# Editing a nanobody against FABP3

The target is FABP3 from Flustrina: MEEFIGKWKSEESEGFEDYLKALGVALPLRKIAAMQNPTVVVKDNEDGTYTVSTITTFKSHTVTFKLDVEQDEDTPDGRKVKTTFTMEDGKLLQHQMLNGEVSSKLVRELVDGKLKITATAGDAIYIRTYTKE

The starting nanobody, numbered sequentially along its chain: QVQLVESGGGLVQSGDSLRLSCTASGRISNFLAVGWYRQAPGKRRELVADILDDGITIYADSVKGRFTISRDNTKDTVYLQMNSLKPEDTAVYYCNAFDDSISRNYWGKGTQVTVSS

Backbone model:
């Protein structure tokens, strides 16, 4: 987790609109979201929990979590999921379960000192790269 | 070491407003985030609101539209304006400052907010 702590600013992305479409987000909201350059902030709360925030001028979203503990999450796209964060091979994984099935999976990893987030929903794959500020 | 001192808590009724203040012994502009967490009995401490070094604000979904975070860097003070309070807002409210360069949190001692129905 230590390697993820800090403030990260978006550089490049691909597949976001198709990912949002797979999650049921309609136009024009998909286009508005695709124009955003998010900031990600990761905090170690030092009480066994962490906070991951994703911020744009359009919307912000914050999750406070404990690793390996399933919890409720109201996603910015409007799903009500059961979410679990896990560490695996230095990667921070997030599984979002809806109605007993995987709705989306997010993988956060460091690649050449940059934060790479890969998110899947069905066949859609979304990738976004962030630099540390 | 930075010390944080909260004030402004109290007992109020549902629908009332309160304003919390947190004064730091050091420069709040030196932290990535300054803000407020709360802890109700039997619950984990949760983020209520943050204000980042560039002025970006972050709110928990449960308080959006009701709470407003602000800061005054000349007084090294962060504020939480709490409007339309609900019994569910009852908690100890903690001021927090986060230094991302060393991954260190600084916490106040907390101030109690109690909202009766």
């Amino acid at each position: 987790m230590e390697e993820f702590i800090g403030k990260w600013k978006s550089e490049e992305s691909e597949g976001f609109e198709d990912y949002l479409k797979a999650l049921g987000v309609a136009l024009p909201l998909r286009k508005i979201a695709a124009m955003q350059n998010p900031t990600v902030v990761v905090k170690d709360n030092e009480d066994g929990t962490y906070t991951v925030s994703t911020i744009t001028t359009f919307k912000s979203h914050t999750v406070t979590f404990k690793l390996d503990v399933e919890q409720d999450e109201d996603t910015p796209d409007g799903r009500k999921v059961k979410t679990t964060f896990t560490m695996e091979d230095g990667k921070l994984l997030q599984h979002q379960m809806l109605n007993g099935e995987v709705s989306s999976k997010l993988v956060r990893e460091l690649v050449d000192g940059k934060l790479k987030i890969t998110a899947t929903a069905g066949d859609a794959i979304y990738i976004r790269t962030y630099t540390k500020e | 070491q930075v010390q944080l001192v909260e004030s402004g808590g109290g007992l109020v009724q549902s629908g009332d407003s309160l304003r919390l203040s947190c004064t730091a012994s050091g420069r709040i502009s030196n932290f990535l985030a300054v803000g407020w967490y709360r802890q109700a009995p039997g619950k984990r401490r949760e983020l209520v609101a943050d204000i980042l070094d560039d002025g970006i604000t972050i709110y928990a979904d449960s308080v959006k539209g009701r709470f407003t975070i602000s800061r005054d860097n000349t007084k090294d003070t962060v504020y939480l304006q709490m409007n339309s309070l609900k019994p569910e807002d009852t908690a100890v409210y903690y001021c927090n400052a986060f230094d991302d360069s060393i991954s260190r949190n600084y916490w106040g001692k907390g101030t109690q907010v109690t909202v009766s129905s």

All structures and binding effects described here are computed predictions, and none has been measured.

## The binder's CDR loops

The first mutant changes S to L at position 103, in the binder's CDR3. The starting design has no reliably predicted placement on the target, so S103 has no known partner. The calculation disfavors the edit. The placement stays uncertain, with no sign that the larger, greasier side chain finds a surface to settle against.

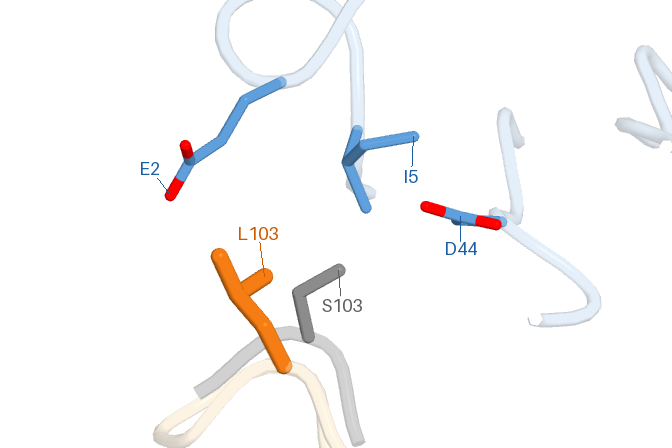
S to L at position 103, with the old side chain in gray, the new one in orange, and target residues E2, I5 and D44 in blue. Throughout, dashed lines are the polar contacts of just the one model drawn; the description keeps to bonds found in a majority of the models.

Next comes I to T at position 58, in CDR2, again with no contacts to assign to the old residue. This mutant is disfavored. Threonine keeps the branched shape while trading some hydrocarbon for a hydroxyl, but without a trustworthy complex we cannot say why that costs anything.

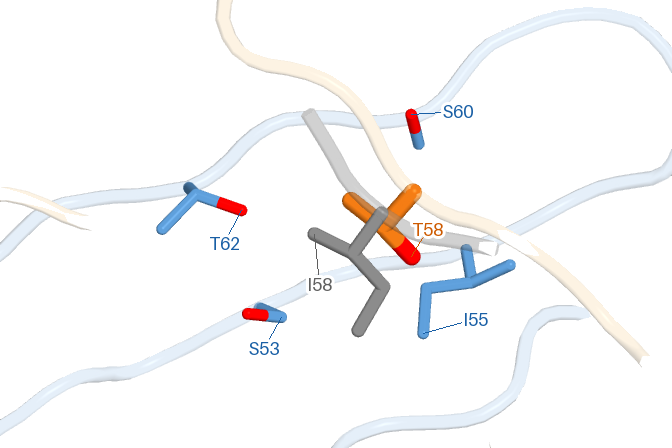
I to T at position 58, shown with target residues S53, I55, S60 and T62.

Two edits now come together, L to M at position 32 in CDR1 and N to I at position 96 in CDR3, neither at a residue with an established partner. The calculation prefers the starting design. A more flexible chain at one site and the loss of a polar amide at the other leave the docking unresolved.

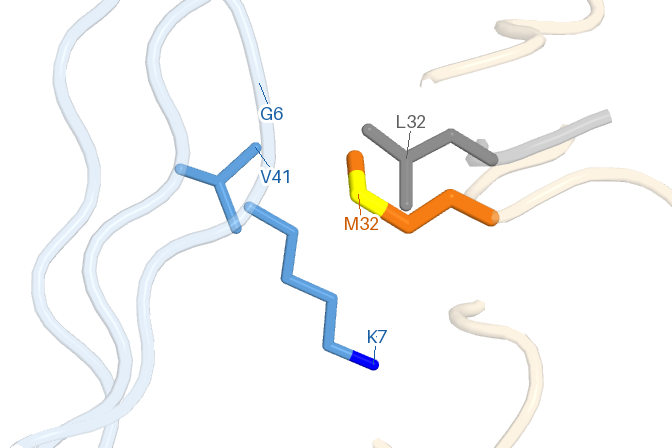
L to M at position 32, shown with target residues G6, K7 and V41.

Within CDR2, the next mutant takes L to H at position 52 and D to P at position 54, whose contacts are likewise unknown. The pair is disfavored, and no dependable binding mode appears. Proline removes a charge and restricts the backbone, but its effect cannot be separated from that of histidine.

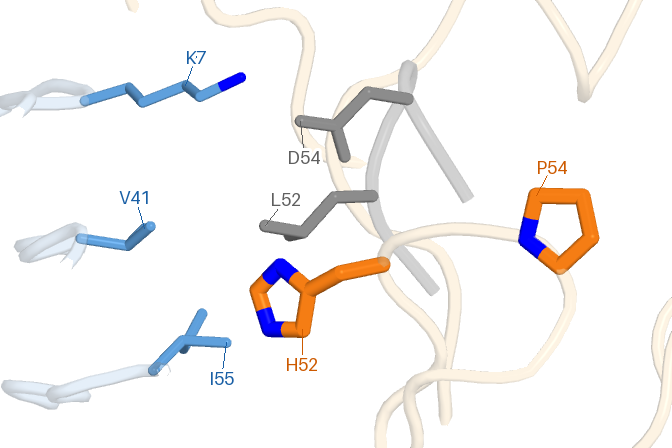
L to H at position 52 and D to P at position 54, shown with target residues K7, V41 and I55.

D to R at position 53 reverses a CDR2 charge, while R to L at position 104 removes one from CDR3. Neither old residue can yet be placed against the target. The calculation disfavors this combination, and the complex remains too uncertain to explain why.

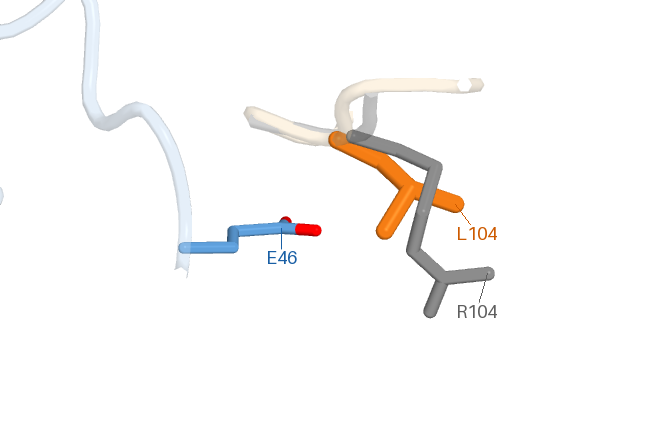
R to L at position 104, shown with target residue E46.

One step along CDR3, we have N to V at position 105, where the asparagine has no known contact. This edit is favored by the calculation, and the mutant becomes the working design. The nanobody now has a defined placement, in which V105 rests against the target's E46 and hydrogen-bonds to it through the backbone. Valine's side chain cannot form hydrogen bonds, so I infer an indirect benefit: a more compact residue may let the main chain approach this target loop.

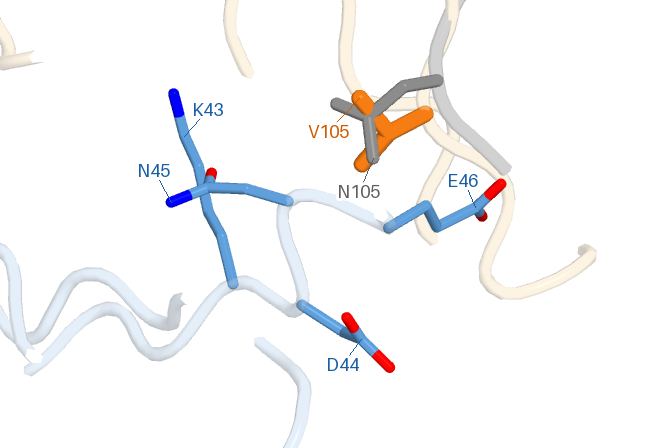
N to V at position 105, shown with target residues K43, D44, N45 and E46.

## CDR contacts around the target's K7 and K43

With V105 carried forward, the next mutant combines L to F at position 52 with F to I at position 98. The binder's L52 only grazes the target's V41, whereas F98 lies against the target's I5, G6 and K43. The result is strongly disfavored, and the defined placement disappears. Isoleucine may be a poor substitute for a flat ring over that patch, though extra bulk at position 52 could also be responsible.

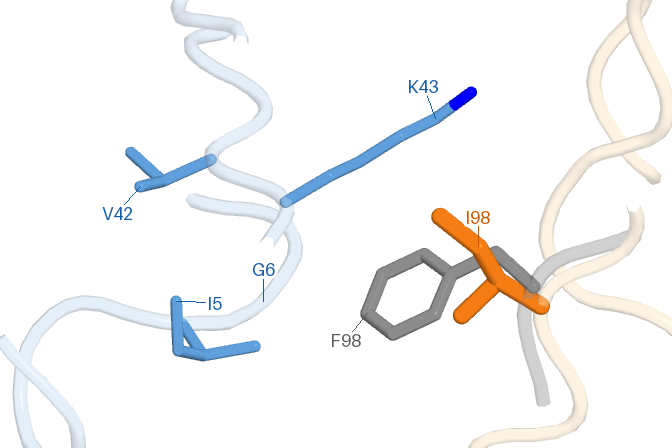
F to I at position 98, with the variant laid onto the earlier design's pose beside target residues I5, G6, V42 and K43.

The target's K7 has the binder's L32 against it and forms a salt bridge with the binder's D53. Here the edits are L to K at position 32 and D to E at position 53. The calculation disfavors them heavily and no longer settles on a complex. A new lysine could repel K7, and glutamate, though still acidic, may carry its charge too far out for the same pairing.

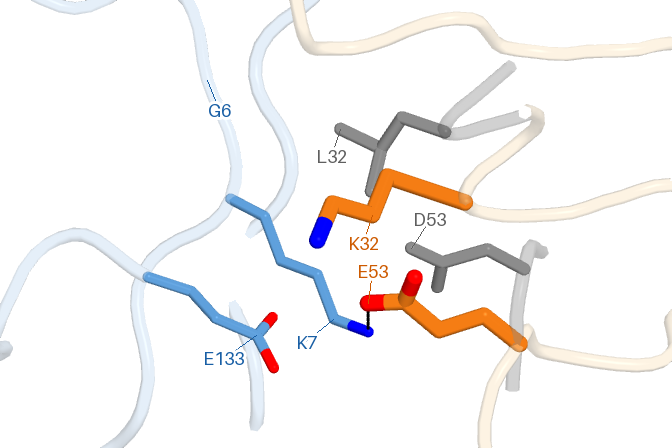
L to K at position 32 and D to E at position 53, shown with target residues G6, K7 and E133.

D to T at position 53 is now paired with V to N at position 105. The outgoing residues supply, respectively, a salt bridge to the target's K7 and the contact with its E46. This mutant is disfavored relative to the working design, and its placement is unreliable. Threonine cannot form a salt bridge, and asparagine was present in every earlier design that preceded V105, so either edit could account for the loss.

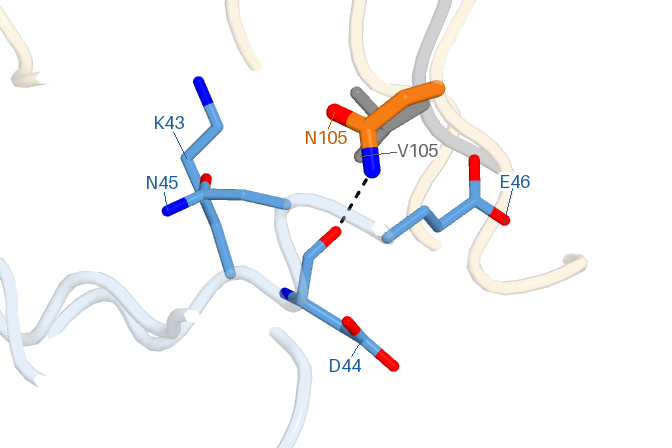
V to N at position 105, shown with target residues K43, D44, N45 and E46.

Another mutant joins A to Q at position 33, in CDR1, with V to N at position 105. A33 just brushes the target's K43, while V105 sits on its E46. The calculation goes strongly against this pair, again without a credible docking. Glutamine might crowd K43, but the return of asparagine may be enough to unsettle the complex.

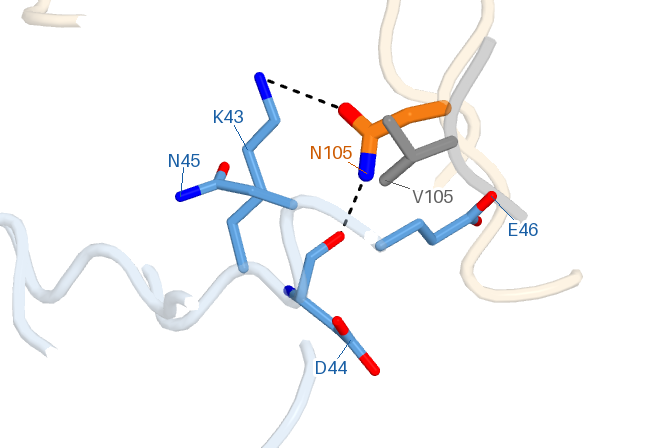
V to N at position 105, shown beside the target's stretch from K43 to E46.

Then come L to I at position 32 and D to N at position 53, replacing the residues that lean on and pair with the target's K7. These are disfavored, and the orientation becomes uncertain. Both roughly preserve size, so the cost may lie in the lost negative charge, the branch moved nearer the backbone, or both.

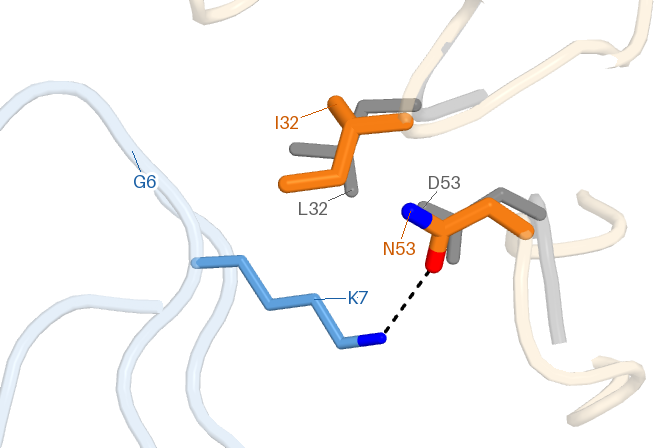
L to I at position 32 and D to N at position 53, shown with target residues G6 and K7.

## CDR1, CDR3 and the target's 43–46 stretch

The next mutant carries N to D at position 30, in CDR1, and V to S at position 105. N30 has no persistent contact with the target, while V105 touches E46 and bonds to it through the backbone. This pair is strongly favored by the calculation, and both edits enter the working design.

S105 keeps the backbone bond to the target's E46, lies against both N45 and E46, and adds a hydrogen bond to the backbone of D44. A small hydroxyl-bearing side chain seems well suited to tucking against this polar stretch. D30 still has no lasting partner, so the contacts point toward serine, but the two edits are never tested apart.

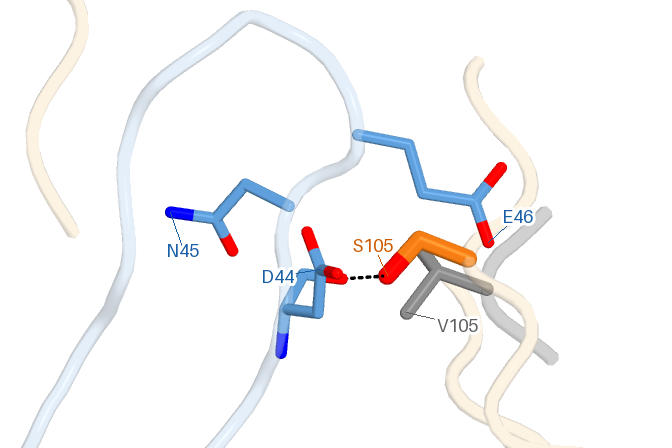
V to S at position 105, shown with target residues D44, N45 and E46.

On this background, F to I at position 98 comes with R to Y at position 104. F98 covers the target's I5 and K43, and R104 forms a salt bridge with its E46. The calculation strongly disfavors the mutant and cannot place it with confidence. It gives up an aromatic contact and a charge pair at once, so the blame cannot be divided.

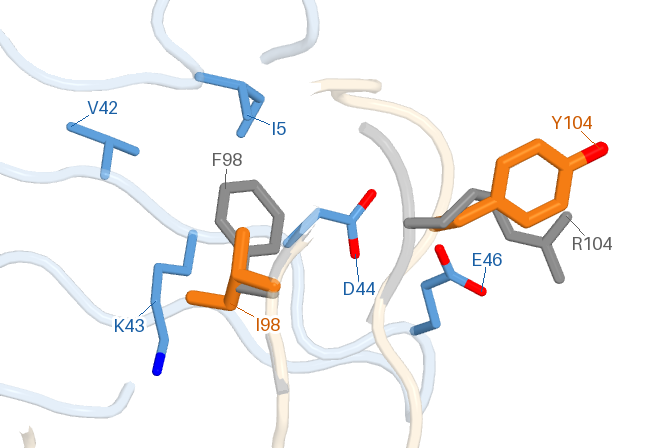
F to I at position 98 and R to Y at position 104, with the variant laid onto the earlier design's pose beside target residues I5, K43 and E46.

F to W at position 98 changes only the ring that sits on the target's I5 and K43. It is disfavored by a wide margin. Tryptophan retains those contacts and also reaches the target's G6, V41 and V42, so broader contact does not explain the outcome. Perhaps the larger ring fits only by straining the way CDR3 sits.

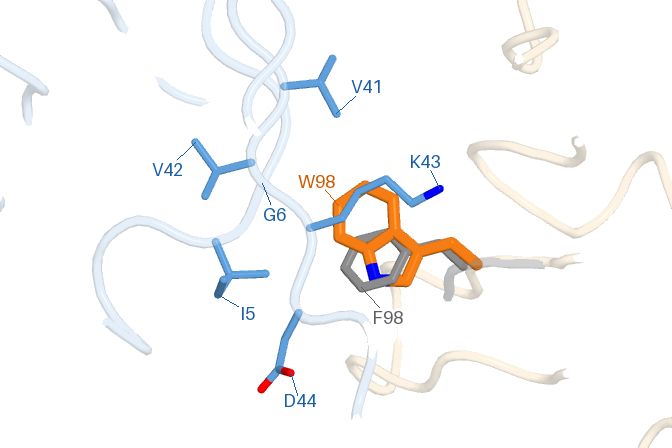
F to W at position 98, shown with target residues I5, G6, V41, V42, K43 and D44.

In CDR1, L to V at position 32 shortens the side chain lying against the target's K7. The calculation disfavors this sharply. V32 still touches K7, but CDR3 changes its contacts: F98 gains the target's G6 and S103 its I5, while R104 loses its salt bridge to E46 and S105 no longer nestles against that residue. Leucine's particular length and shape may help hold the nanobody at an angle that lets CDR3 engage E46.

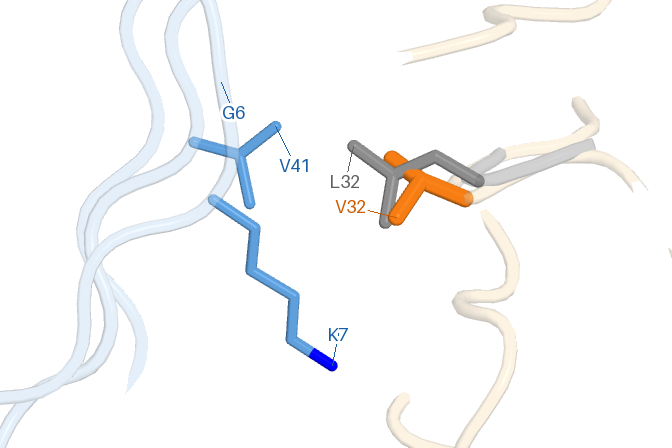
L to V at position 32, shown with target residues G6, K7 and V41.

F to Y at position 98 adds a hydroxyl to the ring resting on the target's I5 and K43. This mutant is strongly disfavored. Y98 touches the same residues, yet the binder's R104 salt bridge and the close fit of S105, both at the target's E46, are lost. I suspect that making room for the hydroxyl shifts the loop.

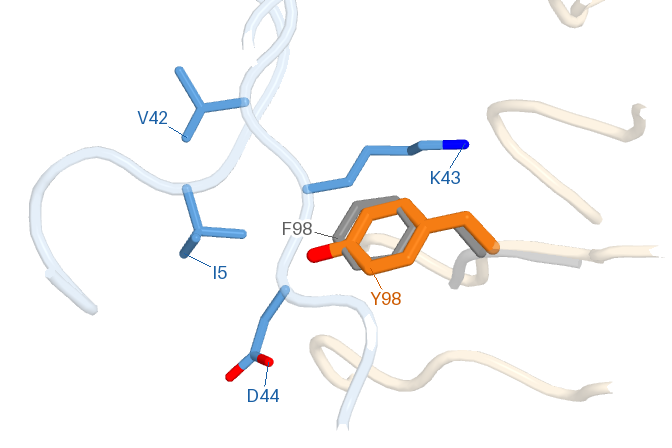
F to Y at position 98, shown with target residues I5, V42, K43 and D44.

## The whole interface

The best design carries N to D at position 30 and N to S at position 105. The calculation favors it strongly over the start, although confidence in its interface is only moderate.

Its sequence is: QVQLVESGGGLVQSGDSLRLSCTASGRISDFLAVGWYRQAPGKRRELVADILDDGITIYADSVKGRFTISRDNTKDTVYLQMNSLKPEDTAVYYCNAFDDSISRSYWGKGTQVTVSS

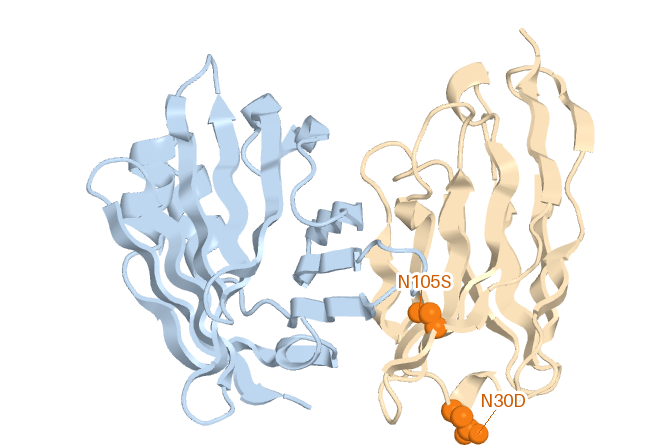
The whole final complex, with the target in pale blue, the binder in pale orange, and the side chains that differ from the start as orange spheres.

The predictions favor a binder that fits closely against the target's D44, N45 and E46. That means a compact residue at position 105, with serine in the best design, and arginine at 104 to pair with E46. At position 98 they favor phenylalanine over the target's I5 and K43, and at position 32 leucine against K7.

The target's lysines meet acidic and polar partners. The binder's D53 and D54 pair with K7, although D54 also lies near the like-charged E133 of the target. K43 forms a salt bridge with the binder's D50 and hydrogen bonds with N96 and Y37. In CDR2, I58 rests on the target's S53 and I55.

The framework contributes too, though no mutant tests it. The binder's Y37 and W107 hydrogen-bond to the target's N45, R45 pairs with the target's D47, and L47 lies on the target's T51 and T62.

The calculation argues against enlarging the ring at position 98 or shortening L32 to valine. With less certainty, because those edits come in pairs, it also argues against restoring asparagine at 105 or removing the charges at 53 and 104. Added contact elsewhere does not appear to make up for a looser hold on the target's E46.